The target is a FAS1 domain-containing protein from Didymodactylos carnosus.

Target sequence: MSSVGTTDIDYLTALFDPSRSYENIIKQFNSGILYYYNDPTEFIQSINMNKNKQLTAFIPSECATQLVPKLNELVQIDSIYIDNNDNIKDLAKKYTKVRLFNKNVLGSQLILVQIKNLTNQGDAYKQSNDNSLANLYYNEATELCKGLS

Starting minibinder sequence: MSKKEKREYLKKRLEELKKEFEEKRKEVKEEIEKYPSFKRFYEIFSIILDFLRELDPHLNDESSSEETLDYVESEIRNWEKILELLTSVIES

A model of the two together, with the target as the first chain:
């Protein structure tokens, strides 16, 4: 069981941003595991390479009709976040992994997902009695919280 | 503790947690003019409250399994930990 780039992390976030709309927001993320992709082939390849992980995907609403049916079937995809608008509300009803979010707070949504992923990873290591690794991830979550000020 | 007792315990614990997040959200909202960075905390608390409300169906369904209740308990403990982290940062 191998993964690309982060063999010790079970919870990952992948943001697909082909228009580079969020590039400045992403530069503010110095901790946690967030994979940022502009190229659709690299985005799909990364998801396929991480089949043993629990992935949260962020995709633009413009790509949702094409991507959601494919992503929703993948076991490694836990949730698919799409900017809420009237054109895609039917997708959220049809596909169980789809969650709609307010794109005006994308930065806050990403930070919170990263904090949650880090604390979940810490909890997983604590349950397996690896308290040193658990604390490493809890400390990383704390540093993300400090970055909000 | 029986499954019924655990479900009622988790309901009370979840409602208390929602109340704490609501109170913190209100506190940061009242101070956004003085501390503009608190707008980010207000957004974070609002998103967390949405996650907490998604747990309600699991606790209101009498047929929820022990594994489902363990999941909800784990989520509540995780959010309680995150509340402590966020509160510590806000107050510093």
């Amino acid at each position: 069981m191998s993964s690309v780039g982060t063999t010790d992390i079970d919870y990952l976030t992948a943001l697909f941003d082909p228009s580079r709309s969020y590039e400045n927001i992403i530069k503010q993320f110095n901790s946690g595991i967030l994979y940022y992709y502009n190229d659709p082939t690299e985005f799909i390849q990364s998801i396929n390479m991480n089949k043993n992980k629990q992935l949260t995907a962020f995709i633009p609403s413009e790509c949702a009709t094409q991507l959601v049916p494919k992503l929703n079937e993948l076991v490694q995809i836990d949730s698919i976040y799409i900017d809420n608008n009237d054109n895609i509300k039917d997708l959220a009803k049809k596909y169980t992994k789809v969650r709609l979010f307010n794109k005006n707070v994308l930065g806050s949504q990403l930070i919170l997902v990263q904090i949650k992923n880090l604390t979940n990873q810490g909890d997983a290591y604590k349950q397996s009695n690896d308290n040193s690794l658990a604390n490493l991830y809890y400390n990383e979550a704390t540093e993300l919280c400090k970055g909000l000020s | 503790m029986s499954k019924k007792e655990k479900r009622e315990y988790l309901k009370k614990r979840l409602e208390e947690l929602k109340k704490e997040f609501e109170e913190k959200r209100k506190e940061v909202k009242e101070e956004i003019e003085k501390y503009p960075s608190f707008k980010r905390f207000y957004e974070i608390f609002s998103i967390i409250l949405d996650f907490l409300r998604e747990l309600d169906p699991h606790l209101n369904d009498e047929s929820s399994s022990e594994e489902t209740l363990d999941y909800v308990e784990s989520e509540i403990r995780n959010w309680e930990k995150i509340l402590e982290l966020l509160t510590s940062v806000i107050e510093s």

Every structure and every change in binding described here is predicted, not measured.

Step 1. With the starting design as the baseline, how would you describe the combined impact of the binder substitutions F41I, K81Y and L85Y on binding?

Result: Strongly negative, by prediction. In the binder's second helix, F41 lies against target L148 and S149, whereas isoleucine reaches only L148. In the third helix, K81Y trades a salt bridge with target D123 for contact with T119, and L85Y extends its reach from target C145 to I115 and A141. The lost charge pair and reduced coverage of S149 may outweigh that extra contact, though no single substitution can be blamed. The baseline stays.

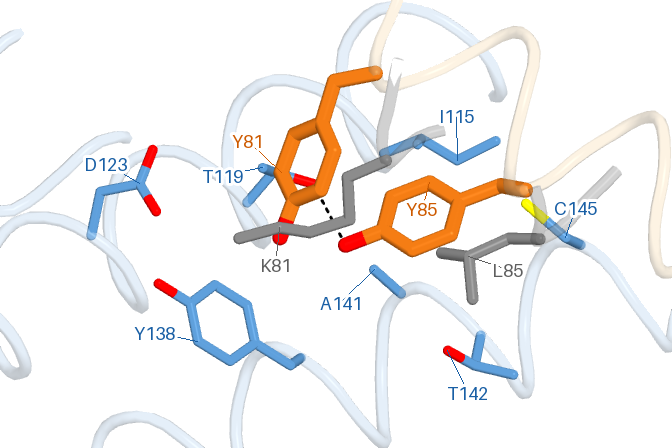
Binder substitutions L85Y and K81Y near target I115, T119, D123, A141 and C145, with old side chains in gray, new ones in orange and target residues in blue. In every panel, a dashed line is a polar contact in that particular model; the text follows the consensus of the predictions, so the two can differ.

Step 2. Is the pair I44M and N78S a neutral change as far as binding goes?

Result: No, it is predicted to be beneficial. Binder I44, in the second helix, rests against target S108, L112 and L148. Methionine keeps these and adds I111, so its longer, flexible chain may fit this largely hydrophobic patch better. In the third helix, N78S gives up a hydrogen bond to target T119 and only grazes K116 and N120. The contacts make methionine the more obvious contributor, but it is not tested alone. Both substitutions enter the baseline.

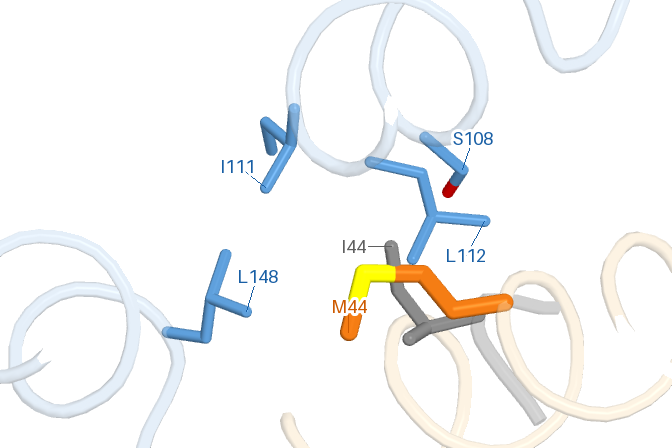
Binder substitution I44M with target S108, I111, L112 and L148.

Step 3. How would E75D and V89A, both in the third helix, change the binder's engagement with the target?

Result: They leave predicted engagement about the same. Binder E75 forms a salt bridge with target K116, and the shorter aspartate pairs with both K116 and R99. Shrinking binder V89 to alanine preserves contact with target C145 but loses K146. The effects may each be small, or they may offset one another. Neither substitution is kept.

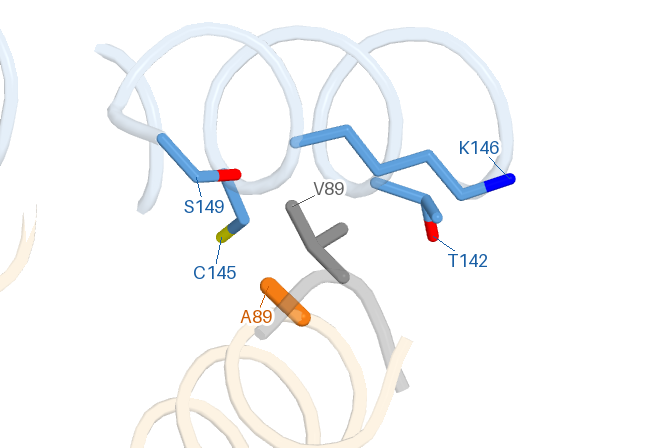
Binder substitution V89A with target T142, C145, K146 and S149.

Step 4. Explain how I47V, I48Q and L85A change binding to the target.

Result: They severely erode predicted binding. In the binder's second helix, I47V keeps target L112 and gains V105 but loses S108 and Q109. Next door, I48Q replaces a hydrophobic partner of target L112 with a polar side chain that hardly reaches it. In the third helix, L85 now covers target A141, T142 and C145, while alanine merely brushes C145. Each substitution makes a side chain smaller or more polar, so thinner hydrophobic packing is a plausible shared cause. All are discarded.

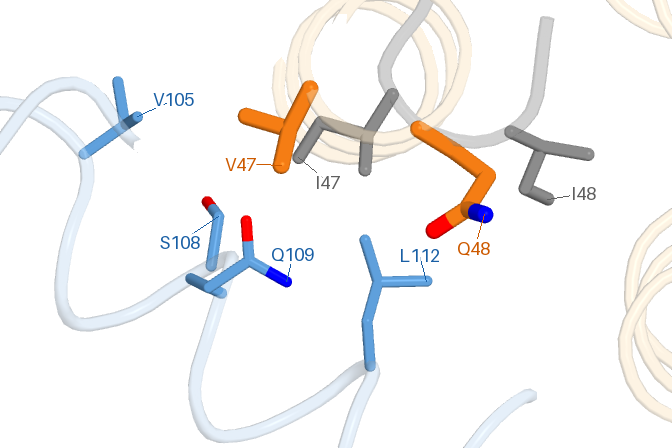
Binder substitutions I47V and I48Q with target V105, S108, Q109 and L112.

Step 5. What consequence does F51D have for the binding of the binder to the target?

Result: Predicted binding becomes stronger. In the current baseline, binder F51 of the second helix leans against Y81 and R99 on the target's strands. Aspartate retains both contacts and adds a hydrogen bond to target Y81. A small acidic group plausibly suits a tyrosine hydroxyl and a nearby arginine better than a phenyl ring does. Further along, binder E54 gains contact with target L100, and binder H58 touches target T96 and hydrogen-bonds to the backbone of A92, although binder R40 loses some contacts. F51D is carried forward on its own merit.

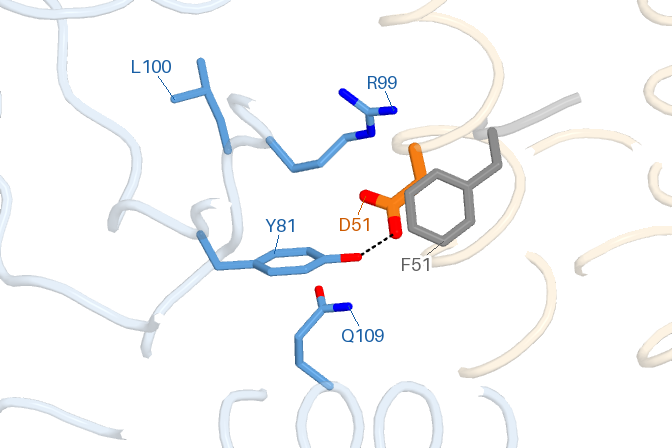
Binder substitution F51D with target Y81, R99, L100 and Q109.

Step 6. Does T68V bring about stronger binding than that of the baseline?

Result: No; predicted binding roughly matches the baseline. Binder T68, in the third helix, sits against T96 in a target loop. Valine has a similar shape, with a methyl in place of the hydroxyl, and touches T96 only lightly. Neither the hydroxyl nor the closeness of this contact seems to matter much. T68 stays.

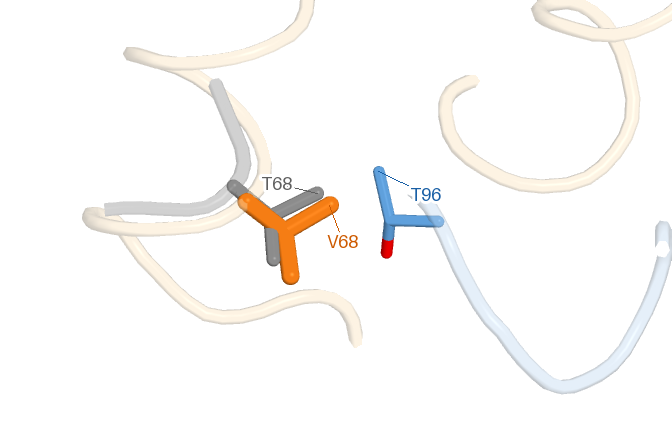
Binder substitution T68V with target T96.

Step 7. How would you describe the impact of E75Q on binding?

Result: Negligible, according to the prediction. Binder E75 now makes salt bridges with target R99 and K116, but it also lies near the like charge of target D78. Glutamine gives up the salt bridges and hydrogen-bonds to target D78 and K116, while binder Y71 gains a hydrogen bond to R99. Relief from repulsion and the new bonds may balance the lost attraction. The baseline keeps E75.

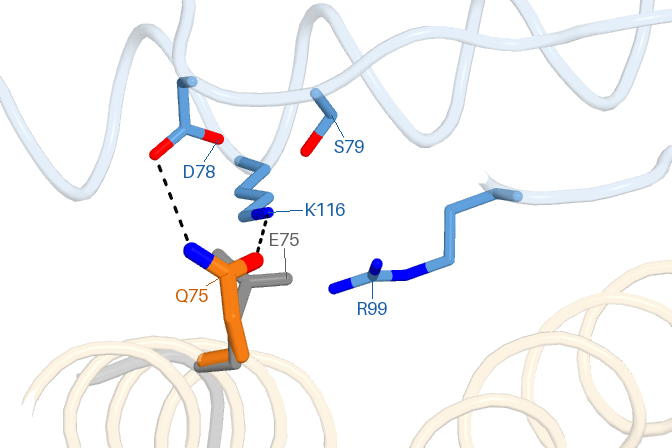
Binder substitution E75Q with target D78, S79, R99 and K116.

Step 8. Is R40V a neutral change as far as binding goes?

Result: Yes, it is predicted to be about neutral. Binder R40, in the second helix, hydrogen-bonds to target S108 in the starting design, but in this baseline it simply rests against L148. Valine supplies the same contact, which suggests that the arginine's charge and length add little here. The substitution is not adopted.

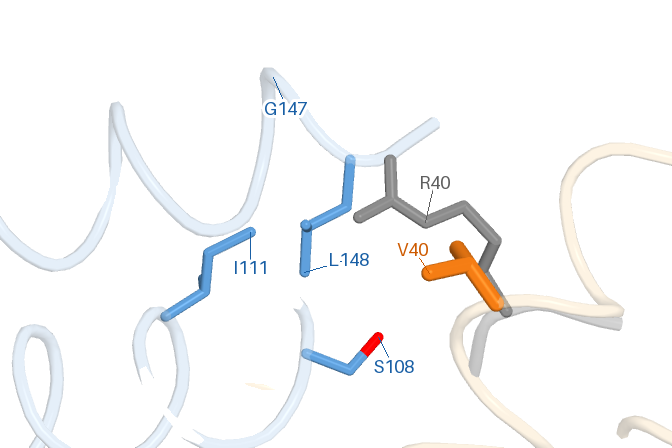
Binder substitution R40V with target S108, I111, G147 and L148.

Step 9. How would R53D, E54D and W79Y change the binder's engagement with the target?

Result: They strengthen predicted engagement. In the second helix, binder position 53 has no lasting target contact as either arginine or aspartate. Binder E54 lies against target R99 and L100, and the shorter aspartate stays beside R99 while hydrogen-bonding to the L100 backbone. In the third helix, W79Y exchanges firm contact with target K116 for glancing contacts with Y81, L112 and K116.

The backbone bond may help, as may a more negative binder surface near the target's basic residues. Binder Y71 also gains a hydrogen bond to target R99 while losing one to S79. The credit cannot be divided, and all three substitutions join the baseline.

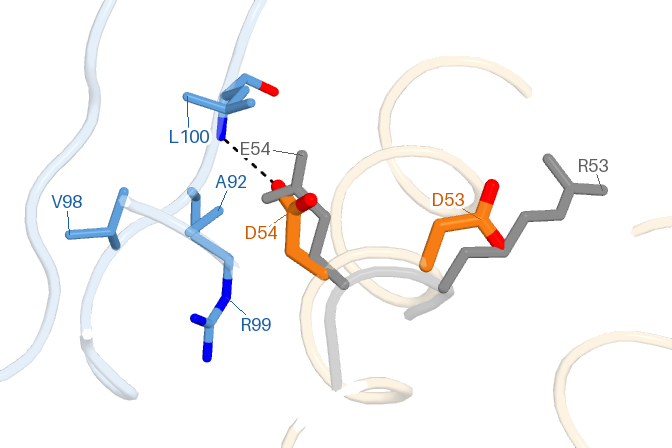
Binder substitutions E54D and R53D with target A92, V98, R99 and L100.

Step 10. Explain how E43V and D51W, both in the second helix, change binding to the target.

Result: They erode predicted binding. Binder E43 touches target V105 and hydrogen-bonds to S108, whereas valine only skims S108. At binder position 51, tryptophan loses the hydrogen bond to target Y81. It still touches Y81 and R99, spreads onto Q109, L112 and V113, and bonds to the L100 backbone, yet this wider footprint does not rescue the pair. Together with step 5, that is consistent with a preference for a small acid over an aromatic ring at 51, though E43V could account for the loss. Neither is kept.

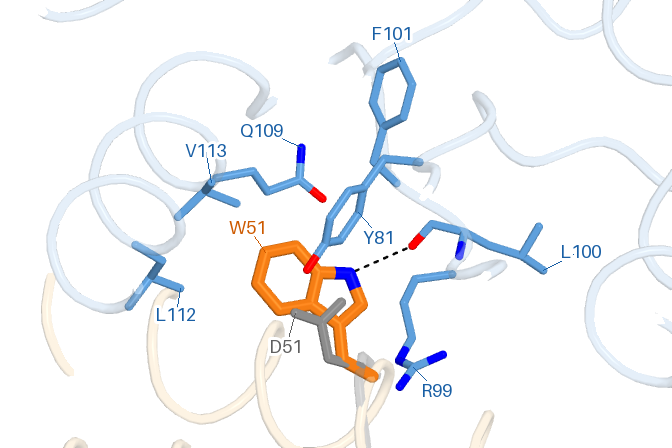
Binder substitution D51W with target Y81, R99, L100, Q109, L112 and V113.

Step 11. What consequence does F41R have for the binding of the binder to the target?

Result: Essentially none is predicted. Binder F41 covers L148 and S149 at the end of the target chain. Arginine still lies against L148 and hydrogen-bonds to S149, and binder S37 gains a bond to the S149 backbone. Unlike isoleucine in step 1, arginine reaches both target residues, so reach may matter more here than an aromatic ring. F41 remains.

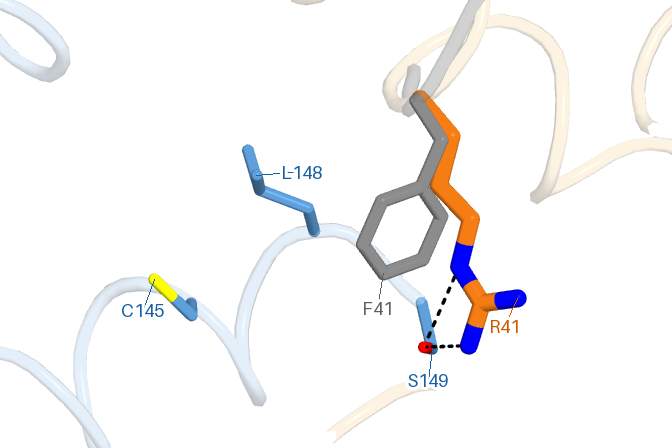
Binder substitution F41R with target C145, L148 and S149.

Step 12. Does E62K bring about stronger binding than that of the baseline?

Result: No; the prediction is about level with the baseline. Binder position 62 lies in the loop between the second and third helices, and neither glutamate nor lysine makes steady contact with the target. That probably explains why even a charge reversal goes unnoticed. The baseline is unchanged.

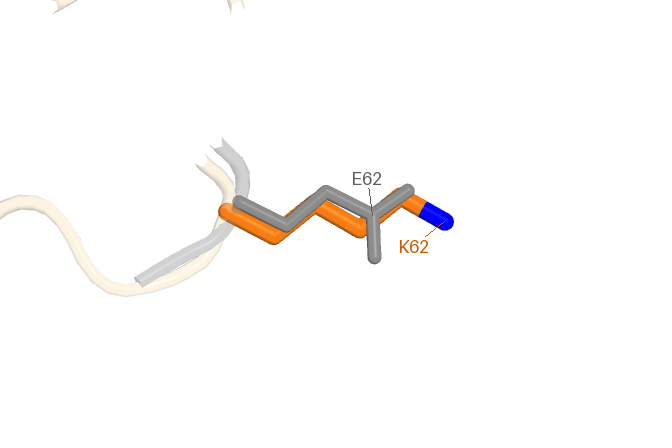
Binder substitution E62K, with no target residue near enough to be drawn.

Step 13. How would you describe the impact of I48W and Y71N on binding?

Result: Very negative, the prediction says. Binder Y71, in the third helix, lies across target T96 and K97 and hydrogen-bonds to R99 and the D78 backbone. Asparagine keeps only a faint touch on T96. At binder position 48, tryptophan retains target L112 and adds I115, but its bulk may disturb the fit: binder E43 loses target V105, I47 trades Q109 for L112, and K81 loses its salt bridge with D123. Either substitution, or both, could be responsible, and both are dropped.

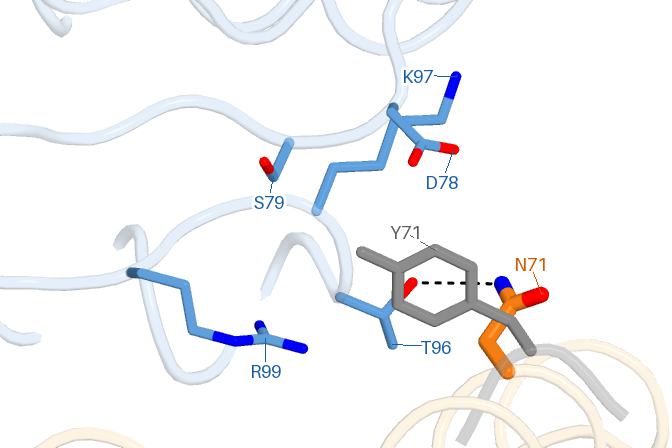
Binder substitution Y71N with target D78, S79, T96, K97 and R99.

Step 14. Is Y79F a neutral change as far as binding goes?

Result: Yes, close to neutral as modelled. Binder Y79 only grazes target Y81, L112 and K116. Without the hydroxyl, the ring settles against L112. Neither the hydroxyl nor the closer hydrophobic contact appears decisive, and the baseline keeps tyrosine.

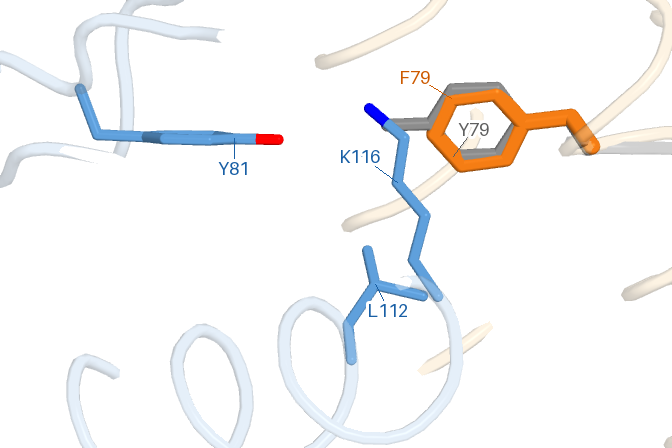
Binder substitution Y79F with target Y81, L112 and K116.

Step 15. How would E75D on its own change the binder's engagement with the target?

Result: It leaves computed engagement about where it is. Like glutamate, aspartate at binder position 75 forms salt bridges with target R99 and K116 and sits close to the negative charge of D78. Shortening the chain apparently preserves the same balance of attraction and repulsion, in line with steps 3 and 7. E75 stays.

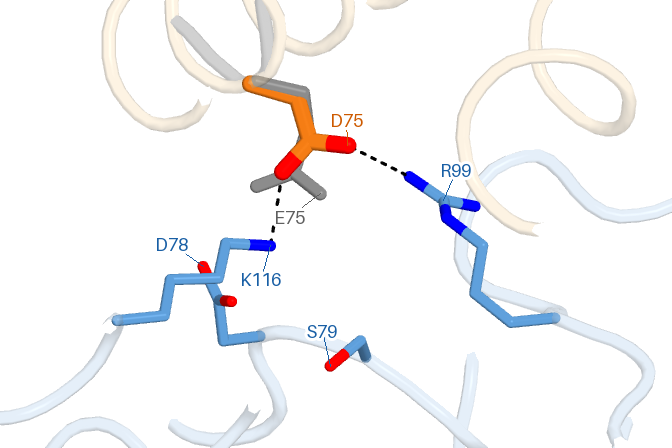
Binder substitution E75D with target D78, S79, R99 and K116.

The best design overall is the baseline from step 9, carrying I44M, F51D, R53D, E54D, N78S and W79Y. It is predicted to bind far better than the starting design, and its interface is modelled with confidence.

Final sequence: MSKKEKREYLKKRLEELKKEFEEKRKEVKEEIEKYPSFKRFYEMFSIILDDLDDLDPHLNDESSSEETLDYVESEIRSYEKILELLTSVIES

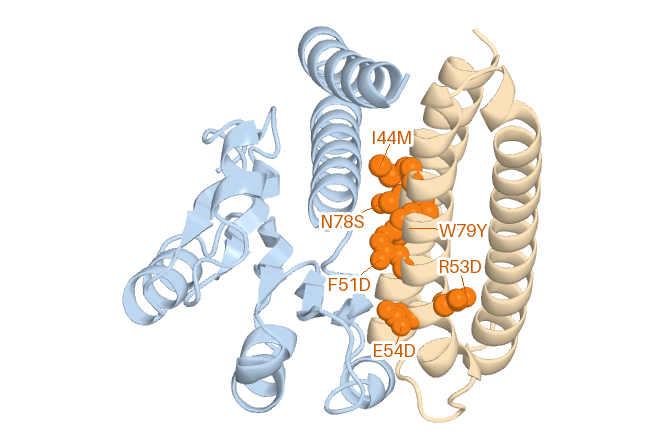
The whole final complex, with the target in pale blue, the binder in pale orange and the side chains that differ from the start as orange spheres.

The predictions favor a binder that covers the target's hydrophobic helical surface around I111, L112, I115, C145 and L148 with medium to large nonpolar side chains. Binder M44, I47, I48, I82 and L86 fill that role. They also favor small acidic side chains beside the target's strands, where binder D51 hydrogen-bonds to target Y81 and binder D54 to the L100 backbone, both next to R99. F51D is the only gain isolated to a single substitution.

Around these, the favored design keeps a tyrosine at binder position 71 to span target D78, T96, K97 and R99, and H58 against the target's A92 to T96 stretch. It also keeps binder E43 bonded to target S108 and binder K81 paired with target D123. There is latitude at binder position 41 (phenylalanine or arginine), 75 (glutamate, aspartate or glutamine) and 79 (tyrosine or phenylalanine), and the substitutions tried at 40, 62 and 68 make little predicted difference.

The changes to avoid are known only from combinations, so each is a caution: shrinking binder I47, L85 or Y71, making position 48 polar or very bulky, placing a large ring at 51 or 85, shortening F41, and removing the polar partners of target S108 and D123. Touching more of the target does not by itself earn a better prediction.